The target is a DUF2383 domain-containing protein from Eubacteriales.

Target sequence: MTTHPDTLNLLRETDLGVQMGLYTFDQLLDRIKDDRLKQIVTASRNDHRRLQGELRDLIKGYGSYEEDPSLMTKAMAWMTGNMKMSMDDSDQTAADIITRGCDMGTKTLYKYMNQYDHADLSVRDTARKLIAAEEDLEKQLHPFL

Starting binder: MDFDEDDDEEYERIADKFEEVAEKIVDADDAEEALKALEAAIKEYSKETGFDDFPEELRELSKKNNLSLSQFRFIIFILRIALLFIYAKRRK

Predicted structure:
Amino acid sequence: MTTHPDTLNLLRETDLGVQMGLYTFDQLLDRIKDDRLKQIVTASRNDHRRLQGELRDLIKGYGSYEEDPSLMTKAMAWMTGNMKMSMDDSDQTAADIITRGCDMGTKTLYKYMNQYDHADLSVRDTARKLIAAEEDLEKQLHPFL
Amino acid sequence: MDFDEDDDEEYERIADKFEEVAEKIVDADDAEEALKALEAAIKEYSKETGFDDFPEELRELSKKNNLSLSQFRFIIFILRIALLFIYAKRRK
């Protein structure tokens, strides 16, 4: 049984979107001071982890790609190790960074859903779940901008 | 006072620049094109980030692992987060 390339391509892009969200939350959650903002971002991280599990199952089911996760780990370590900075830890900055990620992430994923229009419904449905989760997060962040 | 407005404008300019780089990587035809866009972005902001050179380790991993365009997009996303934190301190 041959899987359409659109399915594998959309699966890859959706998985990347979840990983980018989880990376962002992991960098920010311990820095967030306002309890309500922390609750909002924690709930979204839980949503993204659930989607990560769904994507992992889809990747396994399709016998799909296994990208080397060590590159992402090394990229994160390289950037952390090379950054020499006094960084701003404000809740406003955290909210702004997450909002920008949601905007770019949803725009990009809609673009790929249009481009990979032959992708299987299971992958398209998961991509829609990610879009909905990030749009909901963005709405909840408006008061913290 | 004027510095506060100039710093806010610079923050937005850097945010916009890295969104452009991310889009170039999304639209790139191959990994070499994406790598060039990432290297240019790192070089442009090397003073602010302390990145004096694109690390040779990332180049070696790119060669050994046949990096996907999506992986390059993730790397530039990480850099953008770091720069926005750095420049946010200047927004006051």

All structures and outcomes here are computed rather than measured, and real binding may differ.

## Round 1

Evaluate phenylalanine in place of the binder's Glu23, arginine in place of Ser70 and leucine in place of Phe85. On the target, Glu23 pairs with Lys107, Ser70 touches Arg12 and Glu13, and Phe85 meets Leu28, Met87, Thr93 and Ile97. Is the modelled binder better, worse or equivalent?

Prediction: Far better, and all three substitutions are kept. Phe23 lies against the target's Met104 and Lys107, Arg70 forms a salt bridge with Glu67 despite nearby Arg12, and Leu85 keeps most of the hydrophobic contacts while hydrogen-bonding backbone to backbone with Asp88. Any of these may contribute.

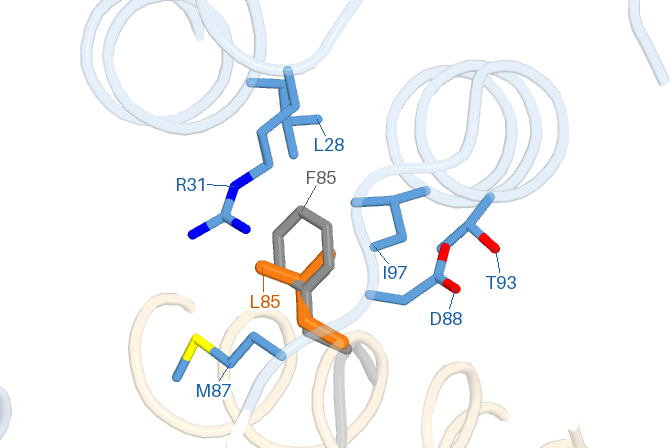
Leucine (orange) in place of Phe85 (gray), with target residues including Leu28, Met87 and Ile97 in blue. Each close-up shows one of several predicted models, with close polar atoms joined by dashes; the text follows the consensus of the predictions, so the two can differ.

## Round 2

Asparagine in place of Phe54 and threonine in place of Ser68 alter the binder's loops. Phe54 now has no stable target contact, while Ser68 hydrogen-bonds to the target's Glu67. Is modelled binding raised?

Prediction: It is, and both carry forward. Asn54 makes no lasting contact and Thr68 only grazes Glu67, so the contacts do not explain the gain.

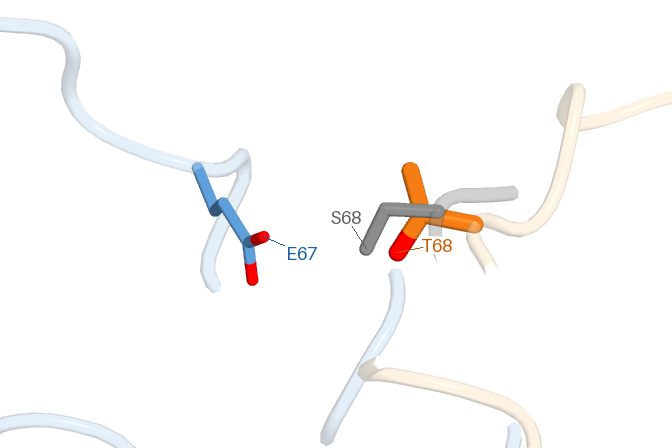
Threonine in place of Ser68, beside the target's Glu67.

## Round 3

Could leucine in place of Phe23, lysine in place of Arg73 and phenylalanine in place of Leu83 boost predicted affinity? On the target, Phe23 covers Met104, Lys107 and Thr108, Arg73 bonds with Glu13 and Tyr112, and Leu83 touches Met83.

Prediction: No, they likely reduce it. Lys73 keeps both polar bonds and Phe83 still meets the target's Met83, but Leu23 hardly reaches its partners. Losing the broad aromatic ring is a plausible cause.

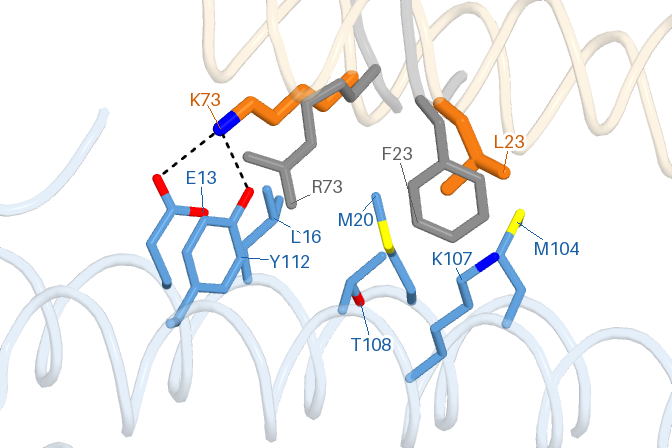
Lysine in place of Arg73 and leucine in place of Phe23, with the target's Glu13, Met104, Lys107 and Tyr112.

## Round 4

Weaker or stronger, as modelled: the binder with methionine in place of Glu48, phenylalanine in place of Ile75 and valine in place of Ile86? Glu48 skims the target's loop around Met83, while in helix 4 Ile75 touches the target's Ala75 and Ile86 its Met85 and Met87.

Prediction: Much weaker. Met48 finds no lasting partner, and Phe75 and Val86 keep the same neighbours. The contacts leave the drop unexplained, though a bulky ring or shortened side chain may fit less well.

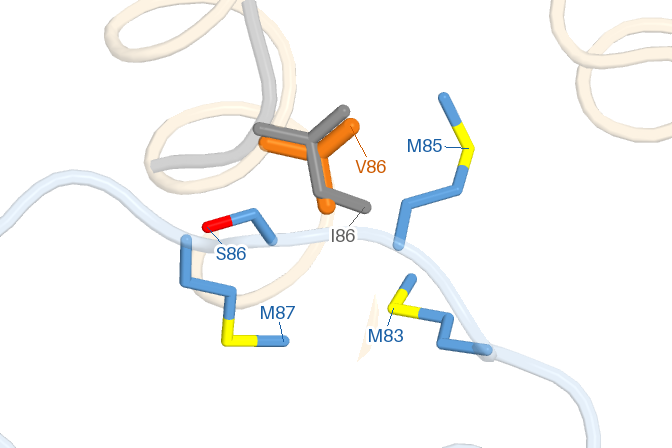
Valine in place of Ile86, near the target's Met85 and Met87.

## Round 5

Do glutamate in place of Asp16 and glutamate in place of Leu85 strengthen predicted binding? Asp16 brushes the target's Arg100, and Leu85 nestles among its Leu28, Met87 and Ile97.

Prediction: No, binding gets much weaker. Glu16 has no stable contact. Glu85 gains a salt bridge to the target's Arg31 but loses Leu28 and the backbone bond to Asp88. Burying a charge among hydrophobic residues probably costs more than the bridge repays.

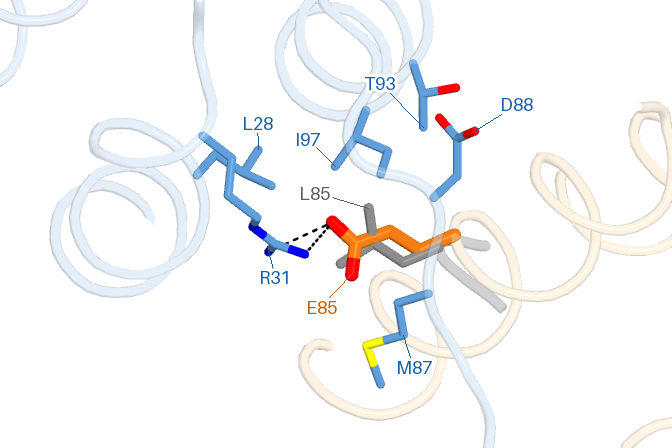
Glutamate in place of Leu85, among the target's Leu28, Arg31, Met87 and Ile97.

## Round 6

Evaluate alanine in place of Tyr11, which hydrogen-bonds to the target's Asp96, and arginine in place of Ile75, which rests on the target's Ala75. Is the modelled binder better, worse or equivalent?

Prediction: Far worse, and the binder can no longer be placed reliably. The lost hydrogen bond or a long, charged side chain on a nonpolar surface could be responsible.

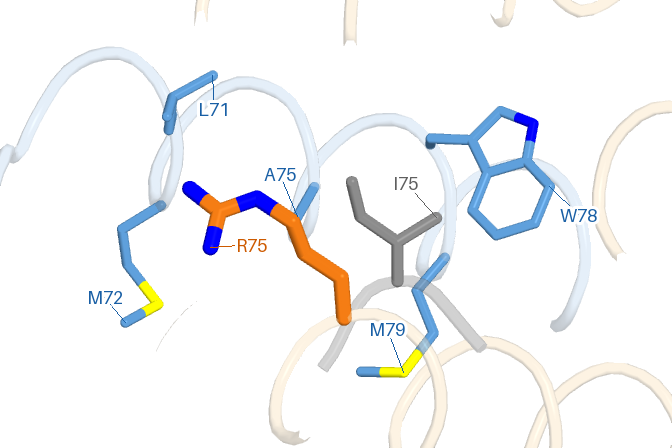
Arginine in place of Ile75, with the target's Leu71, Ala75 and Met79.

## Round 7

Is modelled binding raised by arginine in place of Asn65, phenylalanine in place of Ile81 and valine in place of Leu85? On the target, Asn65 meets Leu71 and Lys74, Ile81 meets Tyr23, Thr24 and Ile97, and Leu85 meets Leu28, Met87 and Ile97.

Prediction: It isn't; it falls sharply, and the binding arrangement becomes uncertain. Phe81 might crowd its site, Val85 might underfill its own, or Arg65 might repel the target's Lys74.

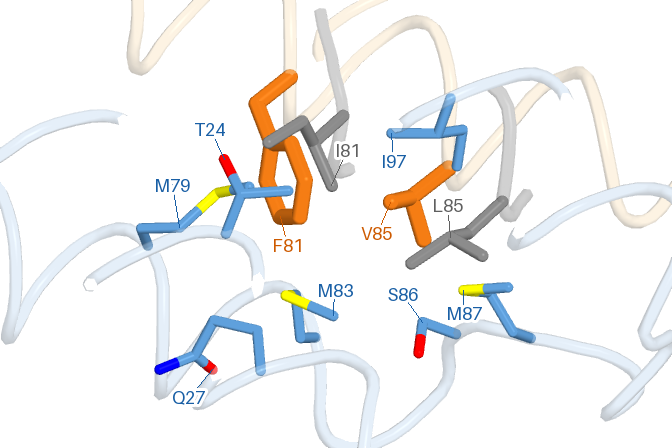
Phenylalanine in place of Ile81 and valine in place of Leu85, with the target's Thr24, Met87 and Ile97.

## Round 8

Could tyrosine in place of Ala22 and methionine in place of Phe51 boost predicted affinity? Ala22, in helix 1, scarcely reaches the target's Met104, and the loop residue Phe51 now has no stable partner.

Prediction: Yes, they likely boost it, giving a new best design so far. Tyr22 spans the target's Met20 and Met104 and hydrogen-bonds to Thr108, while Met51 settles against Trp78. Both probably cover underused hydrophobic surface.

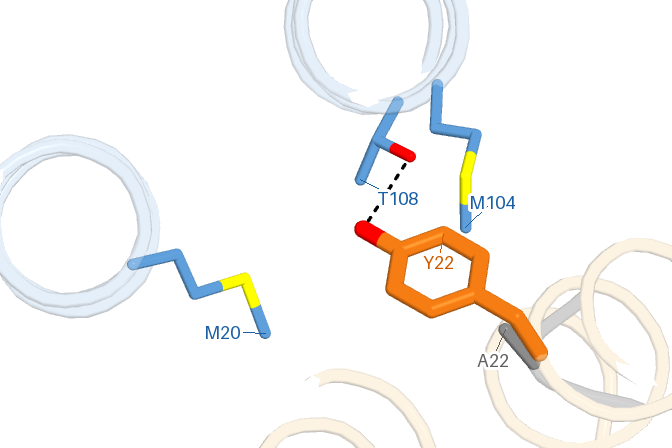
Tyrosine in place of Ala22, with the target's Met20, Met104 and Thr108.

## Round 9

Weaker or stronger, as modelled: the binder with phenylalanine in place of Thr49, tyrosine in place of Asn65 and glutamine in place of Arg80? On the target, Thr49 grazes Asn82 and Met83, Asn65 touches Leu71, and Arg80 touches Met104.

Prediction: Neither, so the best design so far stands. Phe49 rests on the target's Met83, Tyr65 adds Lys74, and Gln80 keeps Met104. Extra contact evidently need not bring a gain.

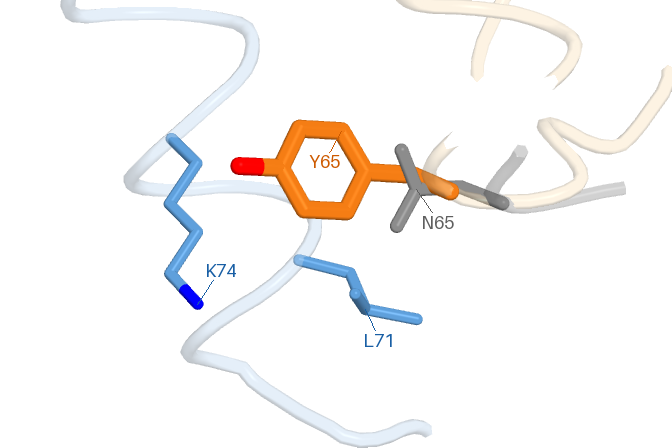
Tyrosine in place of Asn65, beside the target's Leu71 and Lys74.

## Round 10

Do lysine in place of Glu57 and leucine in place of Phe72 strengthen predicted binding? Glu57, in helix 3, leans on the target's Trp78, and Phe72 makes no lasting target contact.

Prediction: No, binding stays about the same. Lys57 also leans on Trp78, and Leu72 remains unengaged. The charge at binder position 57 seems to matter little.

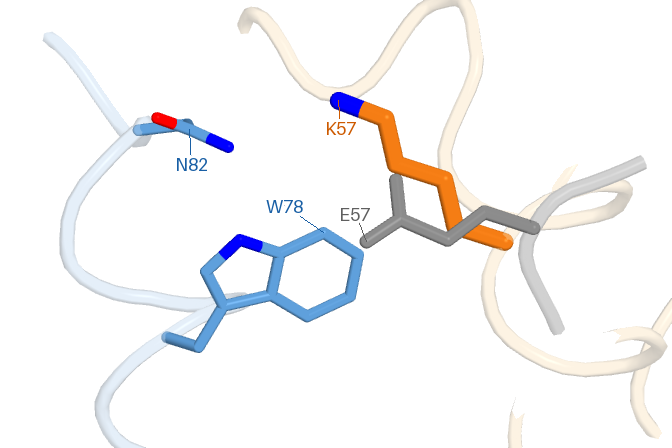
Lysine in place of Glu57, near the target's Trp78 and Asn82.

## Round 11

Evaluate tryptophan in place of Tyr22 and glutamine in place of Phe74. On the target, Tyr22 engages Met20, Met104 and Thr108, and Phe74 sits among Leu16, Met20, Tyr23 and Met72. Is the modelled binder better, worse or equivalent?

Prediction: About equivalent. Trp22 loses the target's Met20 but keeps Met104 and the Thr108 hydrogen bond, and Gln74 loses only Tyr23. Enough of the packing probably survives.

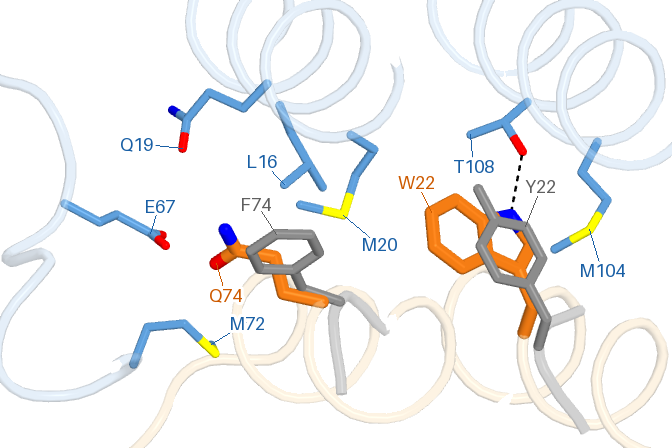
Glutamine in place of Phe74 and tryptophan in place of Tyr22, with the target's Leu16, Met20, Met104 and Thr108.

## Round 12

Is modelled binding raised by glutamine in place of Phe77 and tyrosine in place of Arg80? These helix 4 residues touch the target's Met20 and Met104, respectively.

Prediction: It isn't; binding is roughly flat. Gln77 hydrogen-bonds to the target's Thr24 and Met20 backbone, and Tyr80 adds Arg100. The binder's Tyr22 and Arg73 both lose Met20, which may offset those gains.

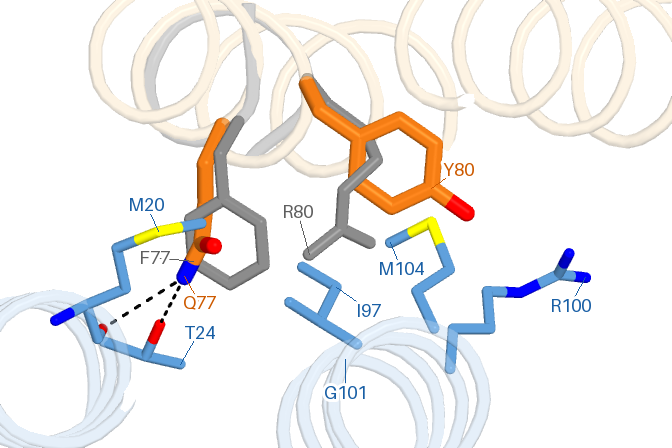
Glutamine in place of Phe77 and tyrosine in place of Arg80, with the target's Met20, Thr24, Arg100 and Met104.

## Round 13

Could isoleucine in place of Leu84 and glutamine in place of Ile86 boost predicted affinity? Leu84 contacts the target's Ile97, and Ile86 its Met85 and Met87.

Prediction: No, they likely reduce it. Ile84 retains Ile97, but Gln86 leaves both methionines and only brushes the target's Met83 and Ser86. That lost hydrophobic contact may outweigh new salt bridges to the target's Arg100.

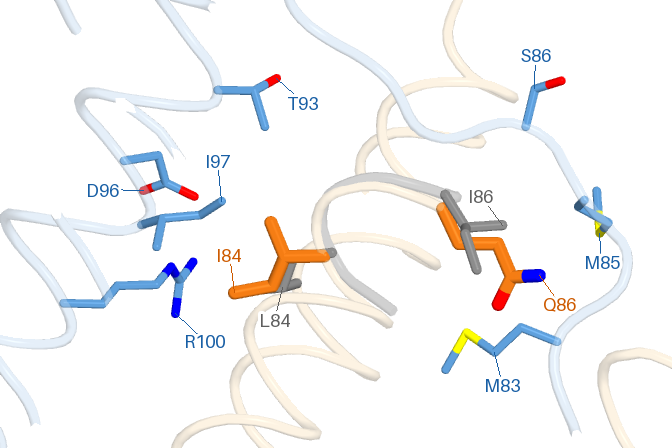
Glutamine in place of Ile86 and isoleucine in place of Leu84, with the target's Met83, Met85 and Ile97.

## Round 14

Weaker or stronger, as modelled: the binder with aspartate in place of Glu19 and proline in place of Val26? Both sit in helix 1, Glu19 against the target's Met104 and Val26 against its Lys111.

Prediction: Much weaker. Asp19 keeps Met104, Pro26 merely skims the target's Tyr112, and the binder's Tyr22 loses its bond to Thr108. Proline cannot donate a backbone hydrogen bond and probably distorts the helix.

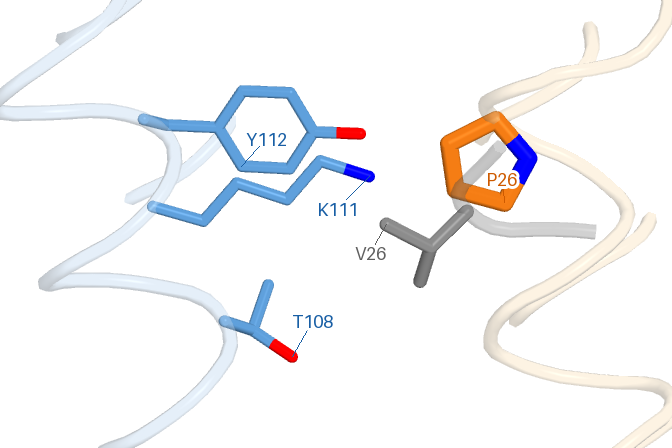
Proline in place of Val26, near the target's Thr108, Lys111 and Tyr112.

## Round 15

Do leucine in place of Tyr22, phenylalanine in place of Thr49 and serine in place of Ala88 strengthen predicted binding? On the target, Tyr22 engages Met20, Met104 and Thr108, Thr49 grazes Asn82 and Met83, and Ala88 touches Asp88 and Thr93.

Prediction: No, binding gets weaker. Phe49 reaches the target's Met79 and Met83, and Ser88 hydrogen-bonds to Asp88 and Thr93, but Leu22 retains only Met104. Losing the Thr108 bond, which tryptophan preserves, may be the cost.

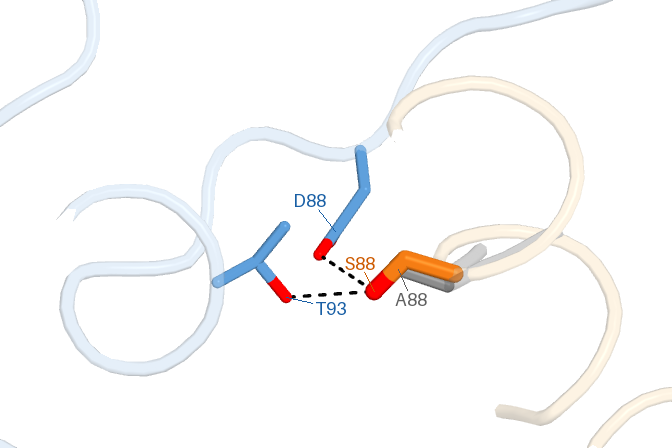
Serine in place of Ala88, beside the target's Asp88 and Thr93.

## Round 16

Evaluate glycine in place of Asn65, tyrosine in place of Phe77 and alanine in place of Lys92. On the target, Asn65 touches Leu71, Phe77 touches Met20, and Lys92 pairs with Asp88. Is the modelled binder better, worse or equivalent?

Prediction: Worse. Tyr77 adds the target's Gly101, Met104 and a hydrogen bond to Thr24, but Gly65 and Ala92 lose their partners. Those losses, or glycine loosening helix 3, could explain the decline.

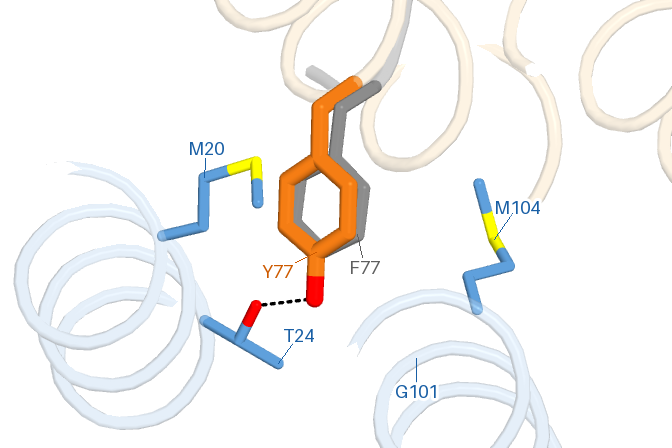
Tyrosine in place of Phe77, with the target's Met20, Thr24, Gly101 and Met104.

## Round 17

Is modelled binding raised by glutamine in place of Glu12, lysine in place of Glu57 and glycine in place of Ala88? On the target, Glu12 pairs with Arg100, Glu57 leans on Trp78, and Ala88 touches Asp88 and Thr93.

Prediction: It isn't; binding is roughly flat. Gln12 hydrogen-bonds to Arg100, while Lys57 and Gly88 make little or no contact. The binder's Asp16 and Glu19 take over the salt bridge, perhaps compensating.

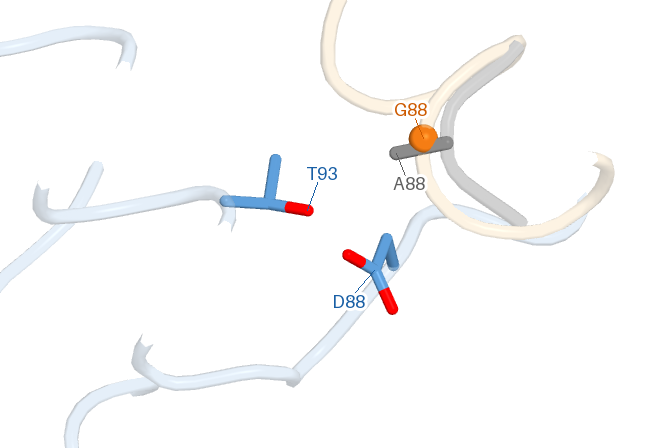
Glycine in place of Ala88, near the target's Asp88 and Thr93.

## Round 18

Could leucine in place of Ile78 and methionine in place of Lys89 boost predicted affinity? Ile78 fits against the target's Tyr23, Met76 and Met79, and Lys89 lies along its Ser86, Met87 and Asp88.

Prediction: No, they likely reduce it. Leu78 loses the target's Met79, Met89 loses Met87, and the binder's Ile81 slips off Tyr23. Leucine's different branching may fit less snugly, or the charge near the target's Asp88 may be missed.

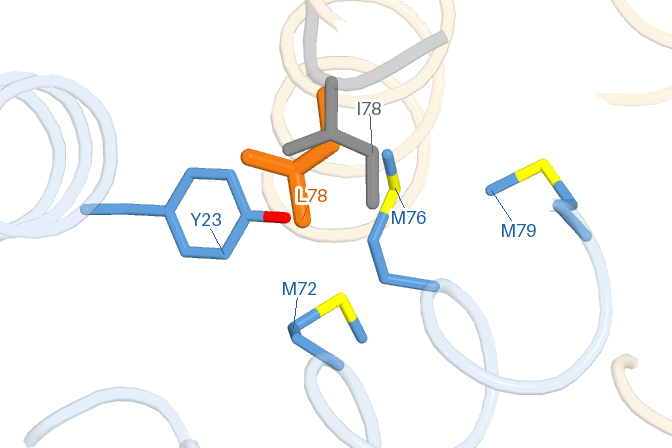
Leucine in place of Ile78, among the target's Tyr23, Met76 and Met79.

## What the predictions favor

The best design overall combines the substitutions of rounds 1, 2 and 8, and is predicted to bind far better than the start.

Final binder: MDFDEDDDEEYERIADKFEEVYFKIVDADDAEEALKALEAAIKEYSKETGMDDNPEELRELSKKNNLTLRQFRFIIFILRIALLLIYAKRRK

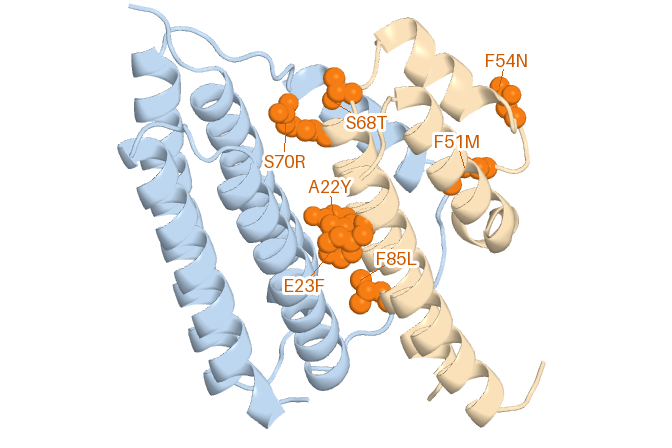
The final complex, with the target pale blue, the binder pale orange and the changed side chains as orange spheres.

Substitutions came in groups, so individual roles are inferred. The predictions favor hydrophobic side chains along the binder's helix 4, notably Ile75, Ile78, Ile81, Leu85 and Ile86, facing the target's methionine-rich surface. On helix 1, they favor aromatics at 22 and 23 over the target's Met104, with a hydrogen bond from 22 to Thr108. The binder's Met51 adds contact with the target's Trp78.

Polar partners complete the modelled interface: the binder's Tyr11, Glu12, Asp27, Arg73 and Lys92 meet the target's Asp96, Arg100, Lys111, Glu13 and Asp88, respectively, and Arg70 also pairs with Glu13. Binder positions 57, 72 and 80 appear tolerant, and 74 and 77 accept glutamine in the combinations tried.

The predictions argue against proline in helix 1, leucine at 22 or 23, bulk or charge at 75, charge at 85, and shorter or polar residues at 86. A new hydrogen bond or salt bridge is not expected to make up for lost hydrophobic fit.